Biochemist: Which surface does this nanobody cover on its target, a transcriptional repressor from Chitinophagaceae?

The target sequence is: MELDIKEAIREKGLKITPVRLQVLRILSKDHLALSHADLEGSIEDADRITLYRVLNDFEEAGLVHKVVDQAGVARFAFCKNDCSHGHHVDNHVHFNCEQCGKMFCLEKTEAPAVKVPRGFKAAGQHTVVYGTCKDCGVQQ

The starting nanobody is: QVQLVESGGGLVQVGGSLRLSCVVSGSIPIILGEGWYRQAPGKRREMVADIFARTRETYAGSVKGRFTISRDNAKKTSYLQMNNVKPEDTGVYYCRLDSVEDYWGQGTQVTVSS

Predicted structure:
Amino acid sequence: MELDIKEAIREKGLKITPVRLQVLRILSKDHLALSHADLEGSIEDADRITLYRVLNDFEEAGLVHKVVDQAGVARFAFCKNDCSHGHHVDNHVHFNCEQCGKMFCLEKTEAPAVKVPRGFKAAGQHTVVYGTCKDCGVQQ
Amino acid sequence: QVQLVESGGGLVQVGGSLRLSCVVSGSIPIILGEGWYRQAPGKRREMVADIFARTRETYAGSVKGRFTISRDNAKKTSYLQMNNVKPEDTGVYYCRLDSVEDYWGQGTQVTVSS
Repeated sequence: MELDIKEAIREKGLKITPVRLQVLRILSKDHLALSHADLEGSIEDADRITLYRVLNDFEEAGLVHKVVDQAGVARFAFCKNDCSHGHHVDNHVHFNCEQCGKMFCLEKTEAPAVKVPRGFKAAGQHTVVYGTCKDCGVQQ
Repeated sequence: QVQLVESGGGLVQVGGSLRLSCVVSGSIPIILGEGWYRQAPGKRREMVADIFARTRETYAGSVKGRFTISRDNAKKTSYLQMNNVKPEDTGVYYCRLDSVEDYWGQGTQVTVSS
């Protein structure tokens, strides 16, 4: 079933713009979590400030969520379900390839359930694994 | 409407050099990645070189230090410079454009001979 990008944006109370369409299409297509720099490099018409605003609006609306890689770089991933504050986010694993720098959303790989000690109250979990992706691992 | 056309393939002697070109025709407002892949007889198609989001270059280990990917944005052309070629570099080389849709060229043969 193909995702309706326009409907997804409208359901969150956001107006349709070309940049919003482009950003969400990219984020929903390849199961990748993309940095601000990745989006800036991929979309030649959008400037840096506009992309920052689009990503913030999408995160606040629950269309995307932020995952920080091991180098401290924020990556943005499309949320198939509502990622609004207080809601459960996607429970899959993110895989960061140390060779090519891509962060993959492994949607069929469930993150391990983690129980926190008494007195701690977990609000969410993001699981990042790192190593070598399939494409980079072909050549030894 | 969008077409990728490879050129520059052919016969090259071991240790020689060859430059492949991929010209993109048509308008593509979103480019996530541009790359070169190859397929040797009896093997799966594999990544040779990739530029992700116009910022990150990645090479297969077998070609690192010998091959260089580059782009001329004004000519909408991607290049793969192949230096110090080896017999195992023989295969069909394809350019790829990763956008909202995935585009592939038809391939160009590279044959490395002694």

Structural biologist: It covers a helical face and nearby loops, where the target's hydrophobic Ile26, Leu32 and Leu34 lie among charged residues such as Lys29 and Asp38. Numbering is sequential along each chain, without an antibody scheme. All structures and binding changes here are computed predictions, not measurements.

Biochemist: What does I30F+A53I+R56K do to the binder?

Structural biologist: In CDR1, Ile30 rests on target Gln22 and Ile26. In CDR2, Ala53 touches target Asp38, while Arg56 forms a salt bridge with it and hydrogen-bonds to the target's Cys100 backbone. The predicted effect is negative. No reliable pose emerges, so disruption of arginine's bonds is only one possible cause.

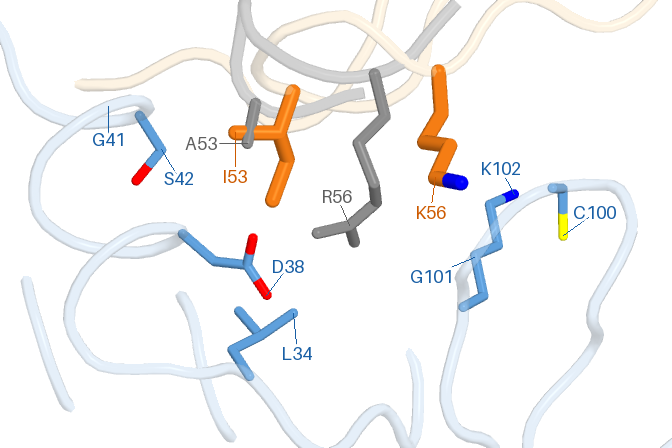
R56K and A53I near target Asp38 and Cys100, with old side chains gray, new ones orange and target residues blue. The close-ups each come from a single predicted structure, whose polar contacts are dashed; only those that persist from model to model count as bonds in the text.

Biochemist: And L32N+R56K+S99E?

Structural biologist: Besides Arg56, this replaces CDR1's Leu32, which touches target Ile26, and CDR3's Ser99, whose backbone bonds to target Lys29. The predicted effect is strongly negative, and the binder's placement is uncertain. Polar asparagine may suit the hydrophobic patch poorly.

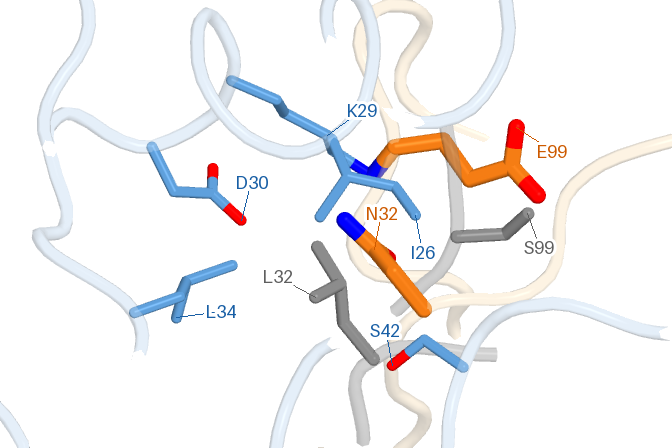
L32N and S99E beside target Ile26, Lys29 and Asp30.

Biochemist: What about F52K+A53Y?

Structural biologist: Next to Ala53 in CDR2, Phe52 lies against target Leu32, Leu34, Asp38 and Lys102. This pair has a large negative predicted effect, with no dependable pose. Lysine plausibly sacrifices hydrophobic packing while bringing a like charge toward target Lys102.

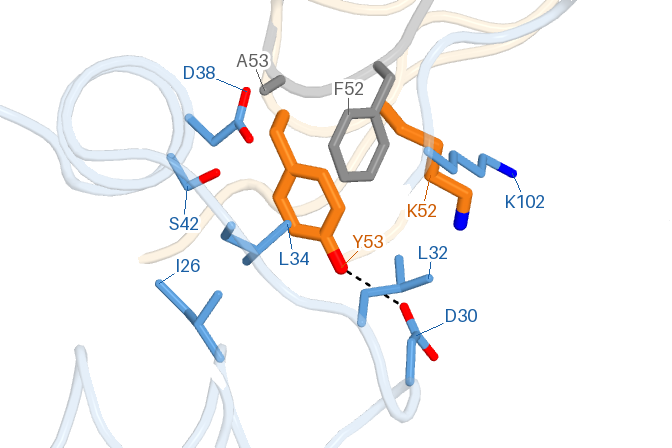
F52K and A53Y with target Leu32, Leu34, Asp38 and Lys102.

Biochemist: How does L32M+S99W fare?

Structural biologist: Binder Leu32 and Ser99 meet target Ile26 and Lys29, respectively. The prediction is again strongly negative. Without a trustworthy pose, crowding by the longer side chains remains a guess.

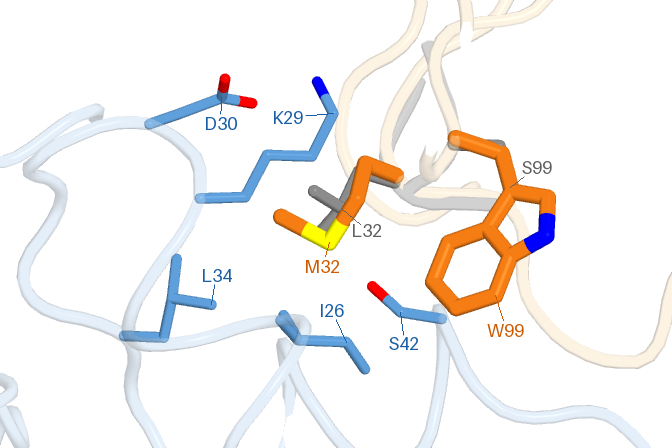
L32M and S99W near target Ile26 and Lys29.

Biochemist: And F52Y+T58Y?

Structural biologist: In CDR2, Phe52 covers the target's leucine pair and Thr58 touches target Cys100. The predicted effect is sharply negative, leaving the pose unresolved. A buried hydroxyl at 52 or extra bulk at 58 could be responsible.

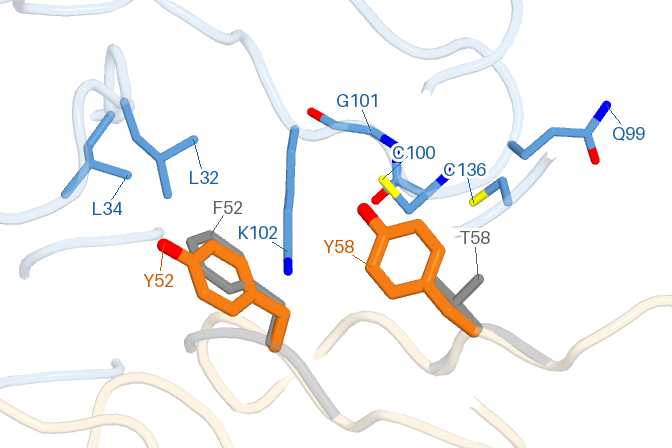
F52Y and T58Y overlaid on the parent's pose, near target Leu32, Leu34 and Cys100.

Biochemist: What happens with P29T+I31H?

Structural biologist: In CDR1, Pro29 only grazes target Gln22 and residues 42 to 44, while Ile31 bonds through its backbone to target Ser42. The predicted effect is positive, and this variant becomes the parent. Thr29 makes a backbone-to-backbone hydrogen bond with target Glu44. His31 also bonds to that glutamate and keeps the backbone pairing with target Ser42. Binder Val100 gains packing, though Ser99 loses its bond. Unlike proline, threonine has a backbone NH, which may help, but the replacements cannot be credited separately.

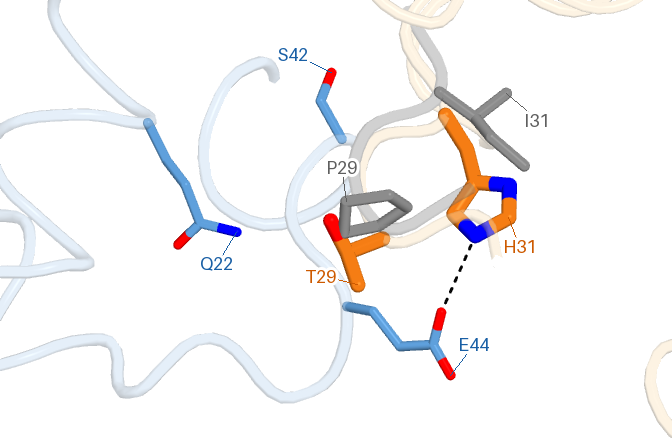
P29T and I31H with target Gln22, Ser42 and Glu44.

Biochemist: What does A53I+V100S do to that parent?

Structural biologist: Binder Ala53 touches target Asp38, and CDR3's Val100 sits against target Arg25, Ile26 and Lys29. Here the prediction is negative. Ile53 additionally reaches target Gly41, but small, polar Ser100 makes little contact, and that lost packing may be the cost.

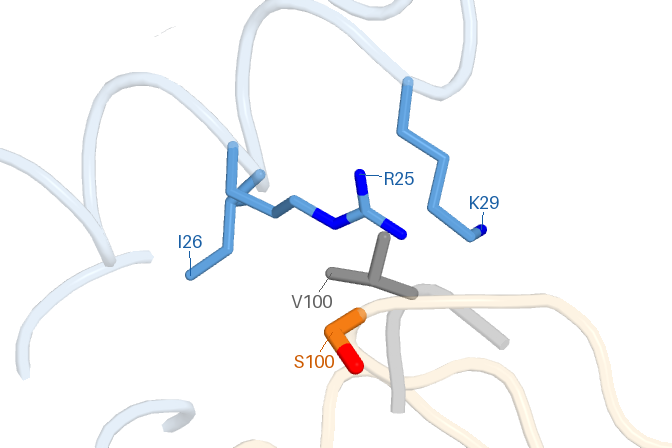
V100S beside target Arg25, Ile26 and Lys29.

Biochemist: And I30L+A53H?

Structural biologist: Binder Ile30 contacts target Gln22 and Ile26, and Ala53 contacts target Asp38. The predicted effect is about neutral, so the parent stays. Leu30 trades target Ile26 for Ile43, and His53 adds target Leu34 and a hydrogen bond to Ser42. Reduced packing by binder Val100 may offset the gains.

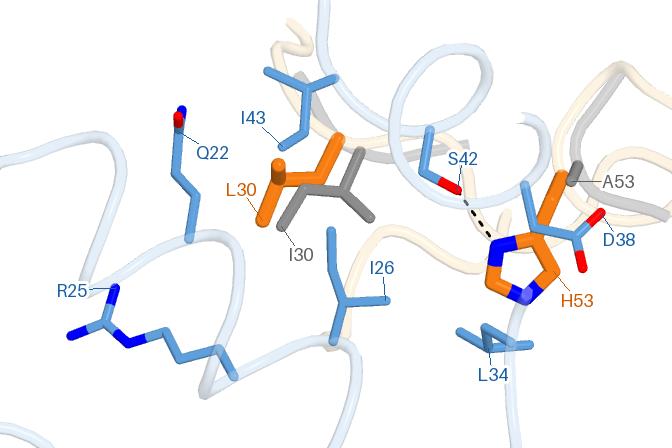
I30L and A53H among target Gln22, Asp38, Ser42 and Ile43.

Biochemist: How about R54G+V100F?

Structural biologist: CDR2's Arg54 just brushes target Gly41, while Val100 both packs and makes a backbone bond to target Lys29. The predicted effect comes out negative. Phe100 keeps the packing without that bond, and binder Thr58 leaves target Cys100. Glycine may also loosen CDR2.

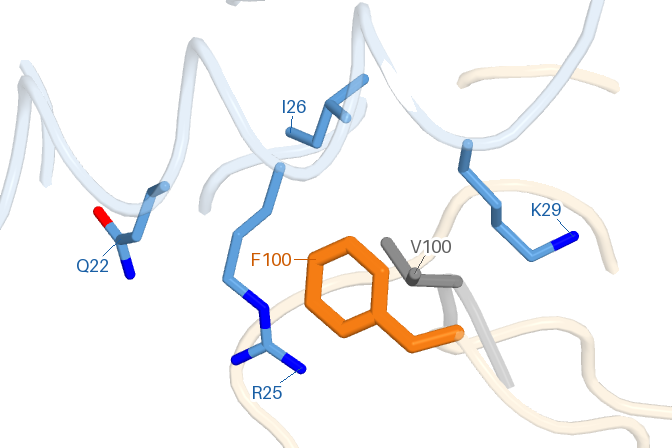
V100F against target Arg25, Ile26 and Lys29.

Biochemist: What of I30L+L32I+R56K?

Structural biologist: Binder Ile30 and Leu32 share target Ile26, and Arg56 pairs with target Asp38. A strongly negative effect is predicted. Both CDR1 positions keep that contact, but Lys56 merely touches target Cys100. The lost salt bridge is a likely cause, although binder Val100 also loses packing.

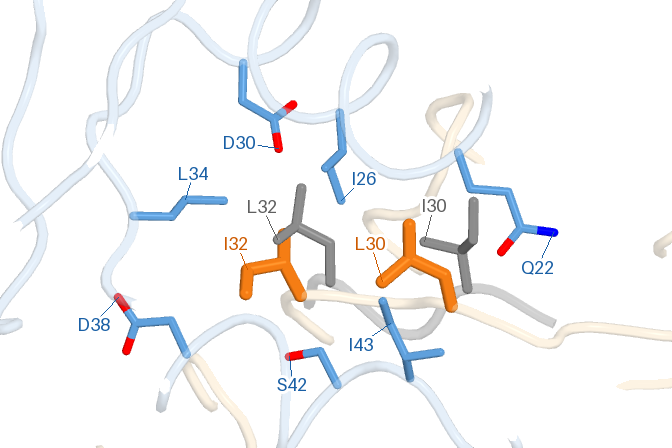
I30L and L32I near target Gln22, Ile26 and Ile43.

Biochemist: And F52K+T55Y?

Structural biologist: In CDR2, Phe52 covers the target leucines, while Thr55 hardly reaches target Ala37 and Asp38. The predicted effect is large and negative. Lys52 retains only target Lys102. Tyr55 meets target Gly101 and Lys102, and binder Arg54 pairs with target Asp38, but these apparently cannot replace the hydrophobic contact.

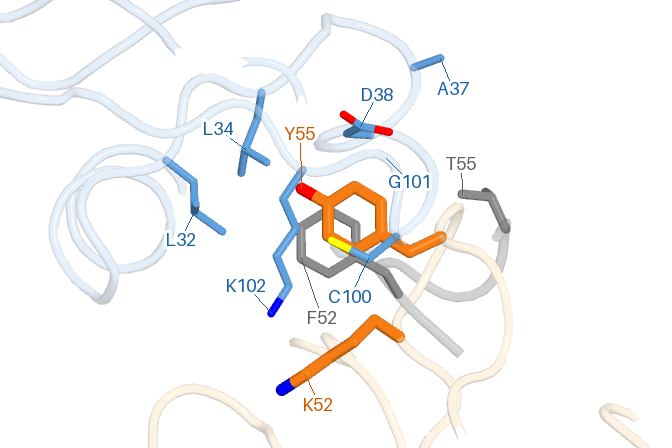
F52K and T55Y with target Leu32, Leu34, Gly101 and Lys102.

Biochemist: What does I30V+H31T+V100L give?

Structural biologist: Binder Ile30 and Val100 both touch target Ile26, and His31 bonds to target Ser42 and Glu44. The prediction is essentially unchanged, and the parent is kept. Val30 preserves its contacts, Thr31 bonds only to target Ser42, and Leu100 holds target Arg25 and Ile26. Histidine's bond to the glutamate therefore seems dispensable here.

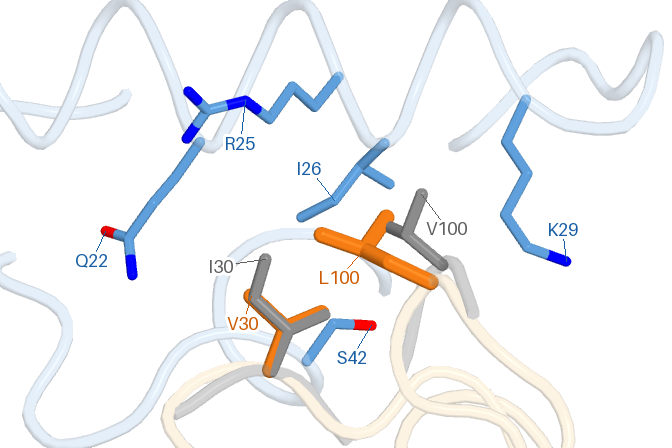
I30V and V100L beside target Gln22, Arg25 and Ile26.

Biochemist: And I30V+E57I+V100Y?

Structural biologist: Binder Ile30 and Val100 lie on the helix around target Ile26, whereas CDR2's Glu57 has no stable target contact. The predicted effect is positive, making this the parent. Tyr100 lies against target Gln22 and Arg25 and hydrogen-bonds to the glutamine. Val30 keeps target Ile26, and Ile57 still lacks steady contact. Elsewhere, binder Leu32 reaches target Leu34, and binder Asp50 pairs with target Lys102. Tyrosine's hydroxyl, absent from phenylalanine, may contribute, but no variant isolates it.

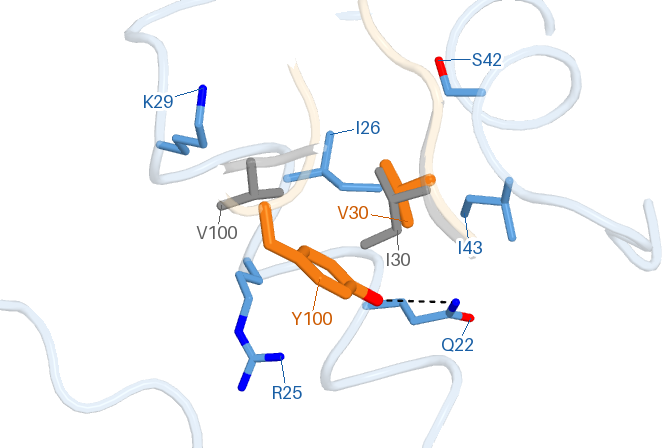
I30V and V100Y with target Gln22, Arg25 and Ile26.

Biochemist: How does F52W+D98Y+Y100T compare?

Structural biologist: Binder Phe52 covers the target leucines, CDR3's Asp98 forms a salt bridge with target Lys29, and Tyr100 bonds to target Gln22. The prediction turns strongly negative. Trp52 still covers the leucines and Thr100 still packs, but both polar links disappear, which probably matters.

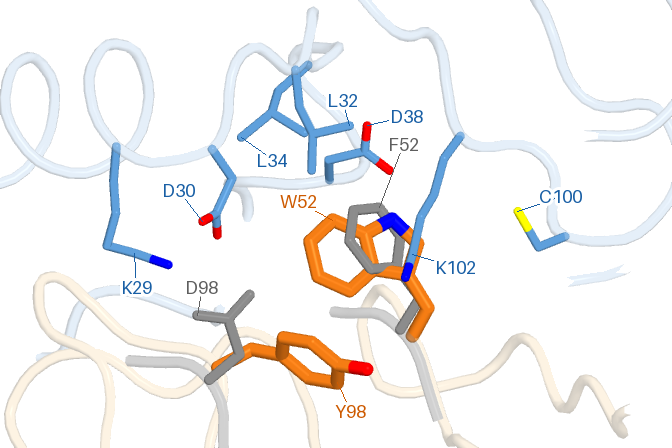
F52W and D98Y near target Lys29, Leu32, Leu34 and Lys102.

Biochemist: What about I28H+L32S+F52E?

Structural biologist: CDR1's Ile28 skims target Glu44, while binder Leu32 and Phe52 together cover target Ile26, Leu32 and Leu34. The predicted effect is heavily negative, with no credible pose. Polar side chains presumably cover this greasy patch poorly.

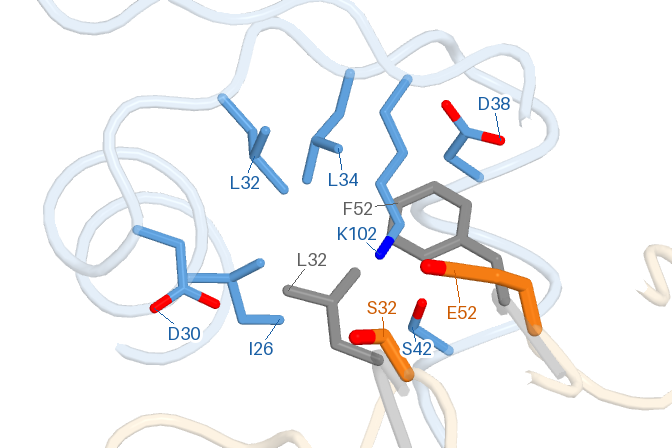
L32S and F52E overlaid on the parent's pose, near target Ile26, Leu32 and Leu34.

Biochemist: And R56G+E101D?

Structural biologist: Binder Arg56 links target Asp38 and the Cys100 backbone, while CDR3's Glu101 scarcely meets target Lys29. This has a strongly negative predicted effect. The pose is uncertain, but glycine cannot supply arginine's side-chain bonds, making it the likelier cause.

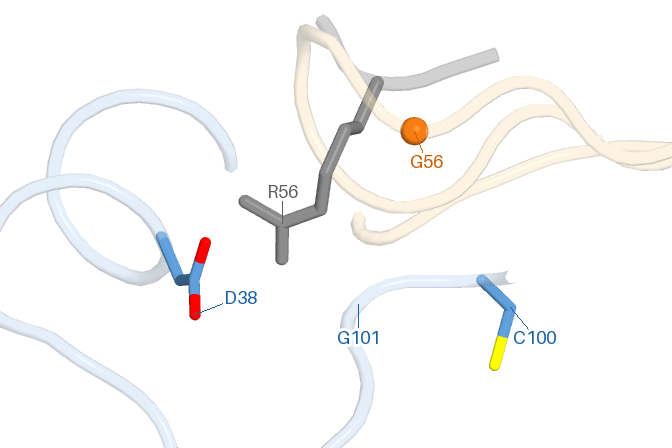
R56G beside target Asp38, Cys100 and Gly101.

Biochemist: Which design is best overall?

Structural biologist: The one carrying P29T+I30V+I31H+E57I+V100Y. Its predicted binding is far better than the starting design's, with moderate confidence in the modelled interface.

Its sequence is: QVQLVESGGGLVQVGGSLRLSCVVSGSITVHLGEGWYRQAPGKRREMVADIFARTRITYAGSVKGRFTISRDNAKKTSYLQMNNVKPEDTGVYYCRLDSYEDYWGQGTQVTVSS

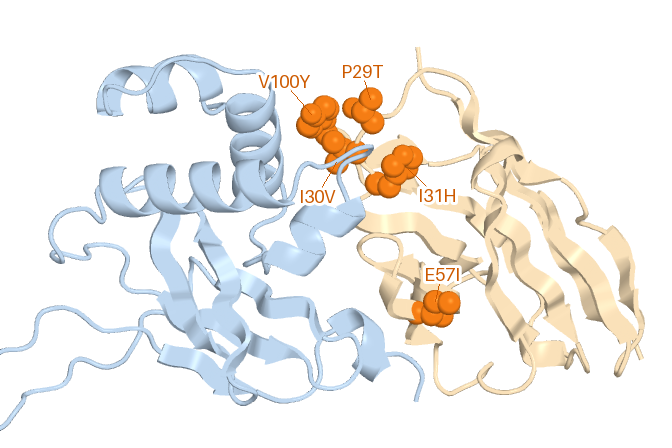
The final complex, with the target pale blue, the binder pale orange and side chains that differ from the start as orange spheres.

Biochemist: So what does this target want from a binder?

Structural biologist: The predictions favor binder Leu32 and Phe52 over the hydrophobic patch, flanked by Arg56 and Asp98 pairing with target Asp38 and Lys29. They also favor backbone bonds from binder positions 29 and 31 to target Glu44 and Ser42, an aliphatic residue at binder position 30, and a side chain at 100 that both packs and hydrogen-bonds, as tyrosine does.

They disfavor polar residues on the patch, small ones at 100, and losing either salt bridge. Even conservative replacements at binder positions 32, 52 and 56 appear only in variants predicted to be worse, though always alongside other changes, so each position's role remains an inference.